User: The site I want to bind on this target is awkward. It is a helix face where arginines crowd around a few leucines, beside a strand edge and a glycine-containing turn. A binder has to satisfy the positive charge and still cover the grease. The target is a FeoA family protein from Bacillota, possibly just one domain of it, and the binder is a nanobody.
Target sequence: MNAVLPLGFLTPGREAVVRDVVGGKELRRRLGELGFVRGSVVRIVQSQPCGPLIISLGDGRVALGRGAAQKIMVEELDG
Starting binder sequence: QVQLQESGGGSVQAGGSLKLSCAASGRSISIFDMGWFRQAPGQDREFVATISHDGSTKYADSVKGRFTISRDNAKNTGYLQMNSLKPEDTAVYYCAAGLDFGDFSESDVAYWGQGTQVTVSS

This is the structural model for those sequences.
Amino acid sequence: MNAVLPLGFLTPGREAVVRDVVGGKELRRRLGELGFVRGSVVRIVQSQPCGPLIISLGDGRVALGRGAAQKIMVEELDG
Amino acid sequence: QVQLQESGGGSVQAGGSLKLSCAASGRSISIFDMGWFRQAPGQDREFVATISHDGSTKYADSVKGRFTISRDNAKNTGYLQMNSLKPEDTAVYYCAAGLDFGDFSESDVAYWGQGTQVTVSS
Repeated sequence: MNAVLPLGFLTPGREAVVRDVVGGKELRRRLGELGFVRGSVVRIVQSQPCGPLIISLGDGRVALGRGAAQKIMVEELDG
Repeated sequence: QVQLQESGGGSVQAGGSLKLSCAASGRSISIFDMGWFRQAPGQDREFVATISHDGSTKYADSVKGRFTISRDNAKNTGYLQMNSLKPEDTAVYYCAAGLDFGDFSESDVAYWGQGTQVTVSS
């Protein structure tokens, strides 16, 4: 069982699976509409220290601010 | 994935009004919080106003009572009505969108516009 960590700490290029979204039901619903639901496979495509994260989801790419990314808990895949 | 384009900037005399628009394309804004920031020459970019996805608003003290933020999800557009303008309001105004604008920090912004100049003459 791999560690679960906030999406914002995932090493760029590594794939992970969404395990949970914290921060309340409205944020979970809104992130879910973007594709961040339990079981979704994600990867950080682009990351800058002061800019948004660019995330690959199965449907395409989504930008997130750092605050939202810290509320998406992921389990890194061995790949 | 989302592009934001500001419009409505320009020059106006002190006491005048301007209405800024922020047109979004690529995705519906209905799930996003929207906001406006501004940057005067030689200054840090500062928070002006935000409207959350549910319509709740918040304003910087310096603009409260003079500026009104609004959104029209059907037109995929946000707005900033600026009344009683002062020379101190002169800045480039940036539209912003994201999820969870907690502290109104720039790091919480997912998408930025290119900015529109507002100049207020005395």
What holds the two together at the outset?

Model: Everything here, structures and binding outcomes alike, is computed by a structure prediction model, not measured. Numbering simply runs along each chain, not by an antibody scheme.

In the model, three binder residues in CDR1 face the target's helix. Arg27 rests on Leu34, Ile31 covers Glu33 and Leu34 while its backbone hydrogen-bonds to Arg30, and Asp33 forms a salt bridge with Arg30. From CDR2, His53 hydrogen-bonds to Arg30 too.

CDR3 does the rest. Leu99 sits among the target's Arg30, Leu31 and Leu34. Asp100 touches Leu27 and pairs with Lys71. Ser107 bonds backbone to backbone with Arg66, Ala110 lies against Ala63 and Leu64, and the side chain of Tyr111 hydrogen-bonds to the backbone of Ala63.

User: When you have a moment, I would like to know how the Arg27Glu, Leu99Asn variant compares with the parent sequence in its affinity for the target.

Model: It is predicted to fall far short, so the parent sequence stays. The model no longer places either residue with confidence. Leu99 had been covering the target's Leu31 and Leu34, and asparagine is probably too polar to replace it there. Arg27Glu came along in the same trial, so its share is unknown.

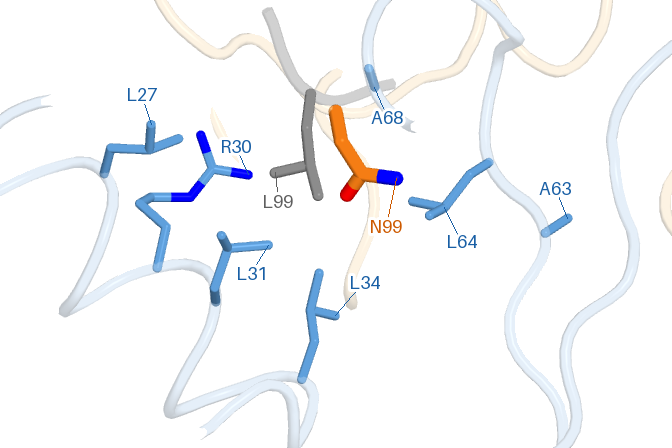
Leu99Asn in close-up, with the old side chain in gray, the new one in orange and target residues including Arg30, Leu31 and Leu34 in blue. Each close-up shows one of several predicted models, with close polar atoms joined by dashes; a bond that most other predictions lack is treated as absent in the text.

User: thinking about Ile31Phe plus Leu99Trp for the binder. worth it?

Model: Probably not; binding is predicted to fall a long way, and neither change is kept. Both new side chains are hydrophobic, so polarity is not the problem. Size may be: two larger aromatic groups replace two compact ones that met at the target's Leu34. No reliable new contacts are available to test that.

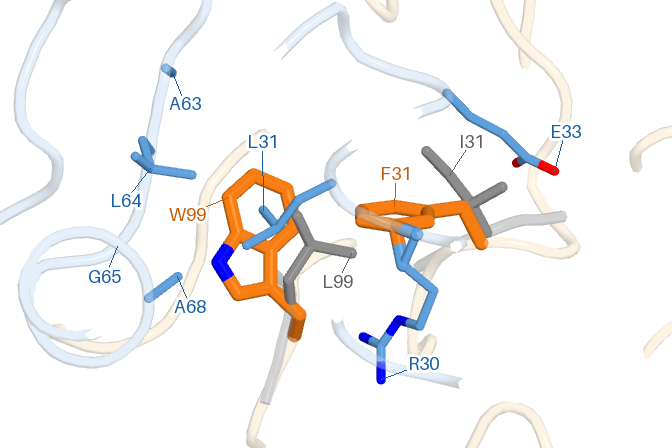
Leu99Trp and Ile31Phe in close-up, with target residues including Arg30, Glu33 and Leu64.

User: Is the Asp33Leu, His53Tyr variant a weaker or stronger partner for the target?

Model: Much weaker, by the prediction, and the parent sequence is unchanged. Both original residues engage the target's Arg30, Asp33 by a salt bridge and His53 by a hydrogen bond. Leucine has no charge to offer that arginine, which is a likely part of the loss. The effect of His53Tyr cannot be separated out.

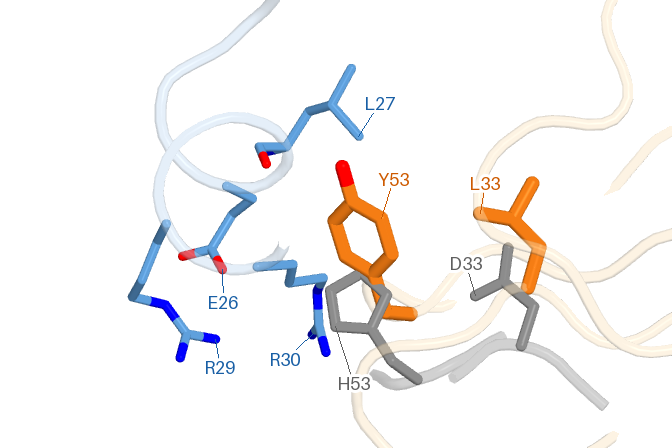
His53Tyr and Asp33Leu in close-up, with the target's Glu26, Leu27, Arg29 and Arg30.

User: What consequence does Leu99Tyr with Tyr111Ile have for the binding of the binder to the target?

Model: Binding is expected to become much weaker, so both changes are dropped. Tyrosine is bulkier and more polar than the leucine that sat against the target's Leu31 and Leu34, and may fit poorly. Isoleucine at 111 also cannot make the side-chain hydrogen bond to Ala63's backbone. Either change could be responsible.

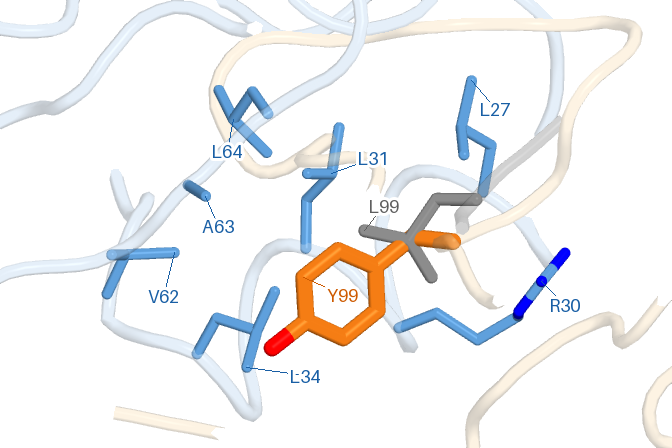
Leu99Tyr in close-up, laid onto the parent's pose, with target residues including Arg30, Leu31 and Leu34.

User: I am working through a panel of designs and would really appreciate your view: do Ile31Asp and Leu99Gln make the binder stick better to the target?

Model: No, the pair is predicted to make binding much worse, and the parent sequence carries on. Two hydrophobic side chains that shared the target's Leu34 become one charged and one polar. The likely cost is lost greasy cover, though the trial cannot say which position matters more.

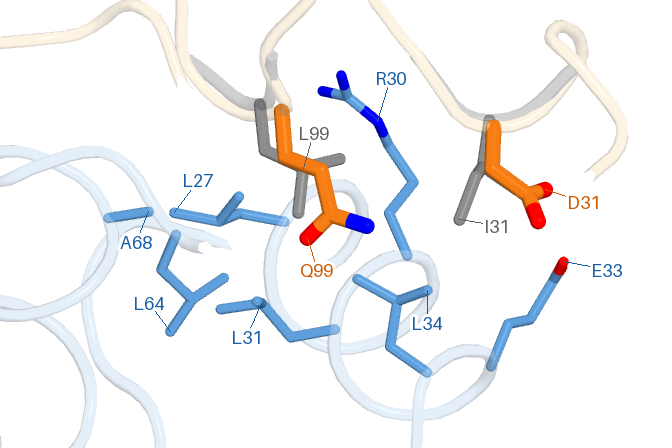
Leu99Gln and Ile31Asp in close-up, laid onto the parent's pose, with target residues including Arg30, Glu33 and Leu34.

User: Explain whether the Asp100Arg, Tyr111Arg variant gains or loses affinity for the target compared with the parent sequence.

Model: It loses affinity, and by a large margin, according to the prediction; neither arginine is kept. Asp100 pairs with the target's Lys71, so arginine there would set positive against positive. That repulsion is a plausible cause, but Tyr111Arg also removes a tyrosine that contacted Ala63.

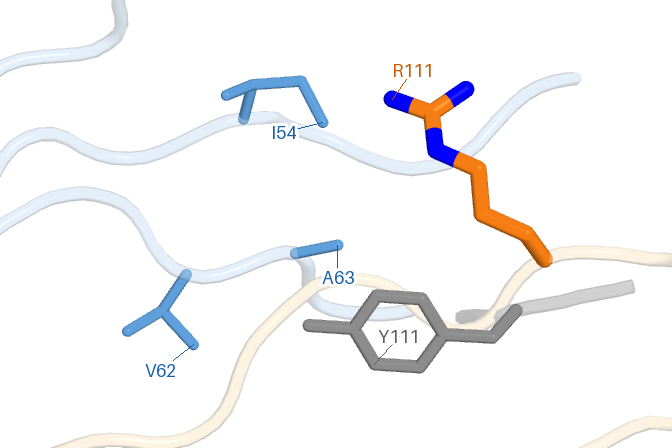
Tyr111Arg in close-up, laid onto the parent's pose, with the target's Ile54, Val62 and Ala63.

User: When you have a moment, how does the Asp33Tyr, Leu99Arg variant compare with the parent sequence in its affinity for the target?

Model: The model puts it far behind, and the parent sequence stands. Both positions meet the target's Arg30. The pair removes a negative charge beside that arginine and adds a positive one, so the charge balance probably turns unfavorable. The two contributions remain entangled.

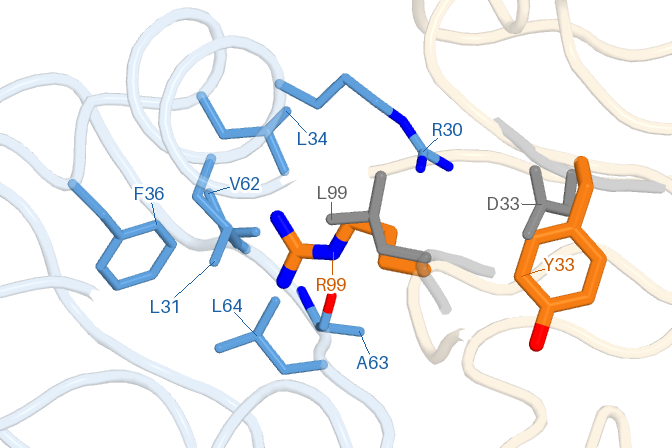
Leu99Arg and Asp33Tyr in close-up, laid onto the parent's pose, with target residues including Arg30, Leu31 and Leu34.

User: thinking about Arg27Gly and Ile31Thr for the binder. worth it?

Model: Probably not; a large drop in binding is predicted, and both are set aside. Arg27 and Ile31 each lie against the target's Leu34. Glycine and threonine are smaller, so less of that leucine is likely to be covered. Which replacement hurts more is not resolved.

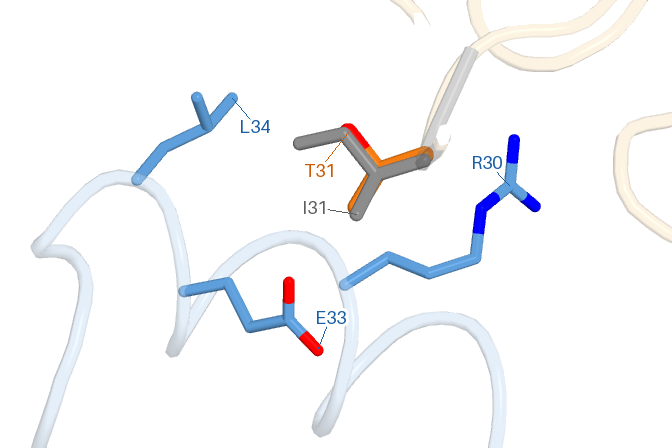
Ile31Thr in close-up, laid onto the parent's pose, with the target's Arg30, Glu33 and Leu34.

User: Is the Ile31Lys, Leu99Tyr variant a weaker or stronger partner for the target?

Model: Considerably weaker, it appears from the prediction, so nothing carries over. Lysine brings a positive charge to a spot where isoleucine touched Leu34 and sat close to the target's Arg30, which is probably unwelcome. Leu99Tyr is here again, in another losing pair, so the blame may be shared.

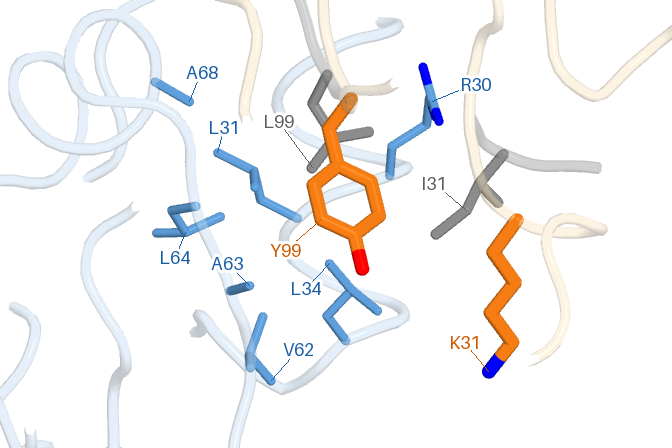
Leu99Tyr and Ile31Lys in close-up, with target residues including Arg30, Leu31 and Leu34.

User: What consequence do Asp108Thr and Ala110Phe have for the binding of the binder to the target?

Model: Binding is predicted to become much weaker, and the parent sequence is retained. Ala110 is a small residue resting on the target's Ala63 and Leu64, and phenylalanine may simply be too large for the space. Asp108 makes only slight contact with Gly65 and Gly67, so its contacts say little about the effect of threonine.

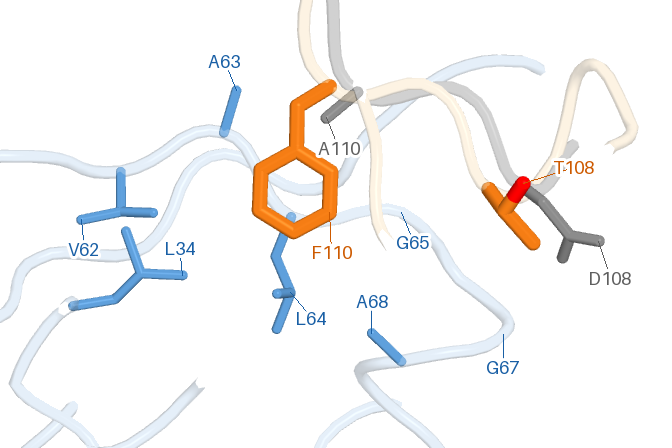
Ala110Phe and Asp108Thr in close-up, with target residues including Ala63, Leu64 and Gly67.

User: Still on that panel: do His53Asp and Leu99Tyr make the binder stick better to the target?

Model: No, binding is predicted to get worse, plainly though not drastically, and the parent sequence remains. This time the model does show the new contacts. Asp53 gains salt bridges with the target's Arg29 and Arg30, but it also lies near Glu26, a like charge. Tyr99 bonds to Arg30 through its backbone and touches Leu34 and Leu64, but no longer Leu31.

Elsewhere, Ile31 loses its backbone bond to Arg30, and Asp100 loses its contact with Leu27. The new salt bridges apparently do not make up for these losses.

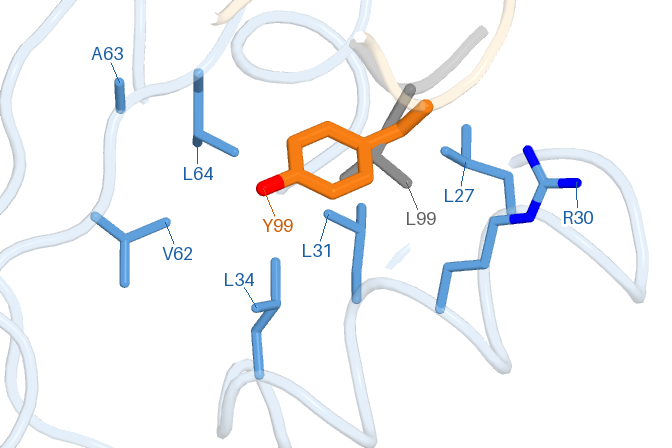
Leu99Tyr in close-up, with target residues including Arg30, Leu31, Leu34 and Leu64.

User: Explain whether the Ile31Asn, Asp33Asn variant gains or loses affinity for the target compared with the parent sequence.

Model: It loses a great deal of affinity in the prediction, and neither asparagine is adopted. At 33, asparagine is close to aspartate in size but has no charge, so the salt bridge with the target's Arg30 cannot form. That probably contributes, as may the polar group replacing Ile31 against Leu34.

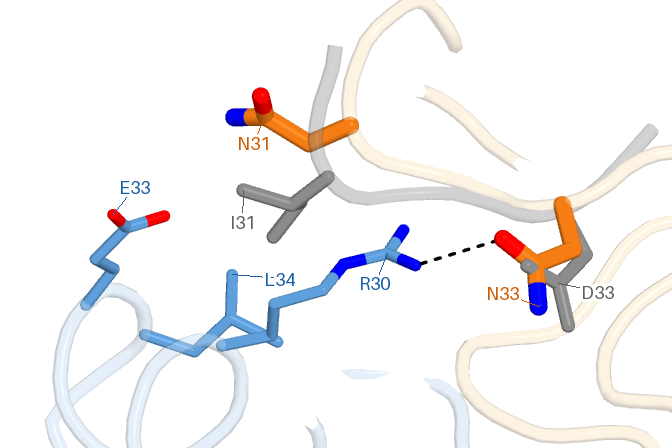
Ile31Asn and Asp33Asn in close-up, with the target's Arg30, Glu33 and Leu34.

User: When you have a moment, how does the Phe32Tyr, His53Lys variant compare with the parent sequence in its affinity for the target?

Model: It is modelled as far inferior, so the parent sequence is untouched. His53 hydrogen-bonds to the target's Arg30, and lysine would bring a positive charge towards that arginine, a likely source of repulsion. Phe32 has only marginal contact with Arg30, so its contacts do not show what the tyrosine does.

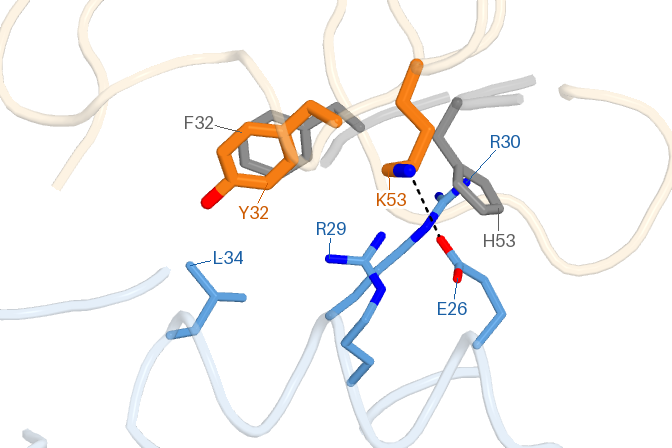
His53Lys and Phe32Tyr in close-up, with the target's Glu26, Arg29, Arg30 and Leu34.

User: thinking about Phe32Met with Asp108Glu for the binder. worth it?

Model: Probably not; binding is predicted to fall sharply, and both changes are left out. The contacts do not explain why. Phe32 and Asp108 each make only slight contact with the target, and glutamate even keeps aspartate's charge.

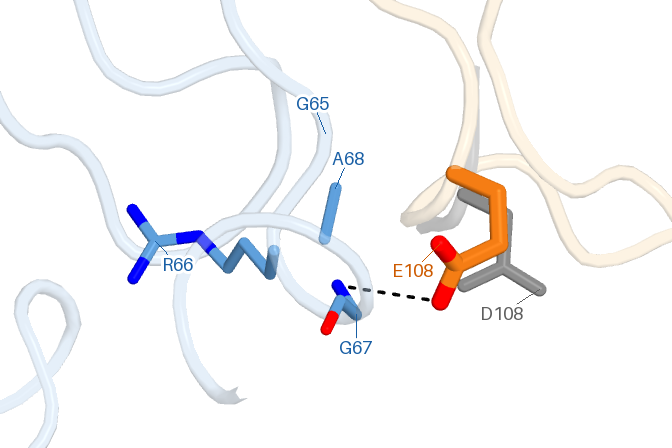
Asp108Glu in close-up, with the target's Gly65, Arg66, Gly67 and Ala68.

User: Is the Ser107Arg, Tyr111Lys variant a weaker or stronger partner for the target?

Model: Much weaker, the model suggests, and the parent sequence holds. Ser107 meets the target's Arg66 through its backbone, a bond that does not depend directly on the side chain. Lysine at 111 places a charge where a neutral ring lay against Ala63, which may be the greater problem, but the pair leaves that open.

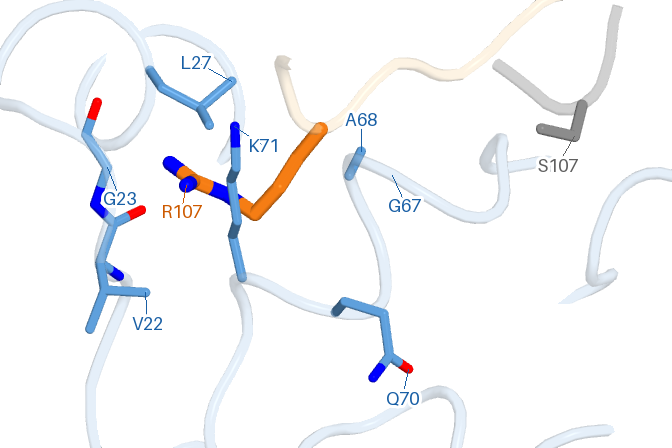
Ser107Arg in close-up, laid onto the parent's pose, with target residues including Leu27, Gly67 and Lys71.

User: What consequence does Asp108Asn with Tyr111His have for the binding of the binder to the target?

Model: Binding is predicted to become stronger, a plain gain, so both changes enter the parent sequence. Asn108 now hydrogen-bonds through its side chain to the backbone of the target's Gly67, where aspartate had only slight contact. His111 gives up tyrosine's hydrogen bond and keeps just a light touch on Ala63. The new bond may outweigh that loss, but the two changes were not tried apart.

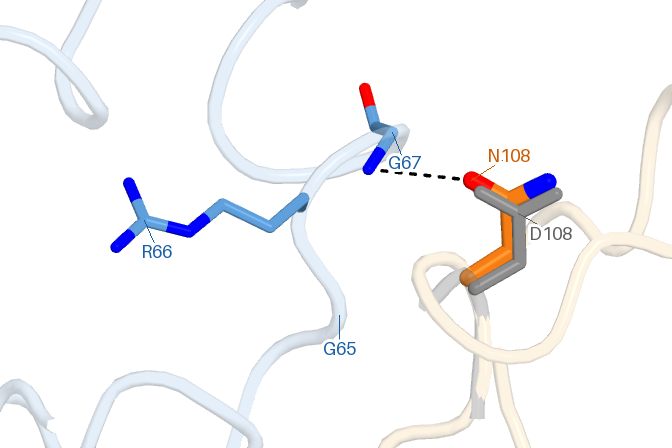
Asp108Asn in close-up, with the target's Gly65, Arg66 and Gly67.

User: And from the same panel: do Leu99Ile and Ser107Arg, added to that new parent sequence, make the binder stick better to the target?

Model: Yes, the pair is predicted to improve binding plainly again, and both changes are carried forward. In this parent, Leu99 touches the target's Arg30 and Leu31; Ile99 touches both and Leu34 as well. Arg107 keeps the backbone bond to Arg66 and adds side-chain contact with it. A compact, greasy residue at 99 probably suits the leucines, though the credit cannot be divided. Ser107Arg also featured in a losing pair with Tyr111Lys, so it is evidently not harmful in every setting.

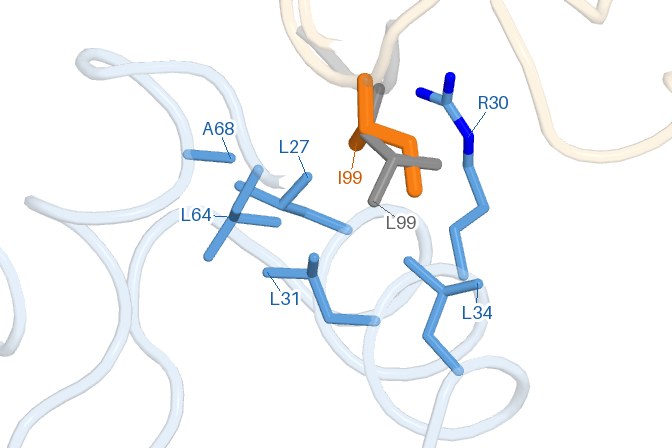
Leu99Ile in close-up, with target residues including Arg30, Leu31 and Leu34.

User: Which sequence comes out best overall, and how does it compare with the start?

Model: The best is the parent sequence as it now stands, with Leu99Ile, Ser107Arg, Asp108Asn and Tyr111His. Its predicted binding is far better than the starting design's, though the model is only moderately confident in the interface.
Final binder sequence: QVQLQESGGGSVQAGGSLKLSCAASGRSISIFDMGWFRQAPGQDREFVATISHDGSTKYADSVKGRFTISRDNAKNTGYLQMNSLKPEDTAVYYCAAGIDFGDFSERNVAHWGQGTQVTVSS

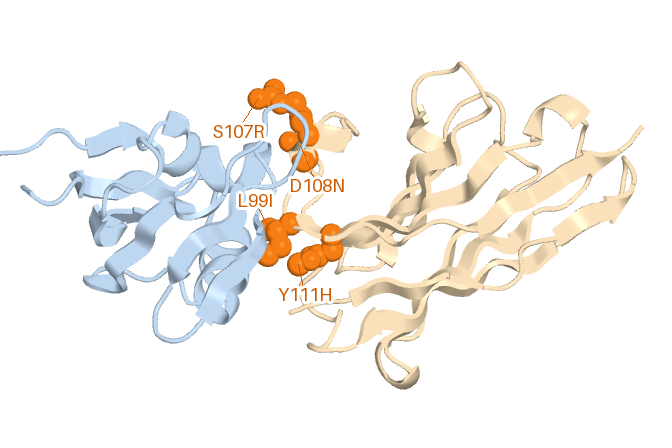
The whole final complex, with the target in pale blue, the binder in pale orange and the changed side chains as orange spheres.

User: So what does this target want from a binder?

Model: The predictions favor matching the helix's mixed character position by position. Near the target's Arg30, they favor aspartate at 33 for its negative charge and histidine at 53 for its hydrogen bond. Leucine, tyrosine and asparagine at 33 all appear in losing pairs, as do tyrosine, lysine and aspartate at 53. An extra salt bridge alone is therefore no guarantee of a gain.

Over the leucines, they favor compact hydrophobic residues: isoleucine at 31, and leucine or, better in the final setting, isoleucine at 99. Polar, charged and large aromatic replacements at either position appear only in losing pairs. Arginine at 27 also covers Leu34, and neither glutamate nor glycine did well in its place.

In the rest of CDR3, aspartate at 100 suits Lys71, and a small alanine at 110 suits Ala63 and Leu64; each was challenged only once, in a pair. Asparagine at 108 can bond to Gly67's backbone, while threonine and glutamate there were in losing pairs. Position 107 works mainly through its backbone and can accept arginine. Position 111 tolerates histidine, but isoleucine, arginine and lysine all came with losses.

The main things to avoid are positive charge facing Arg30 or Lys71, and bulk or polarity against the leucines. Because every trial changed two residues at once, these are leanings for each position, not proofs, and whether any of these designs really binds is unknown.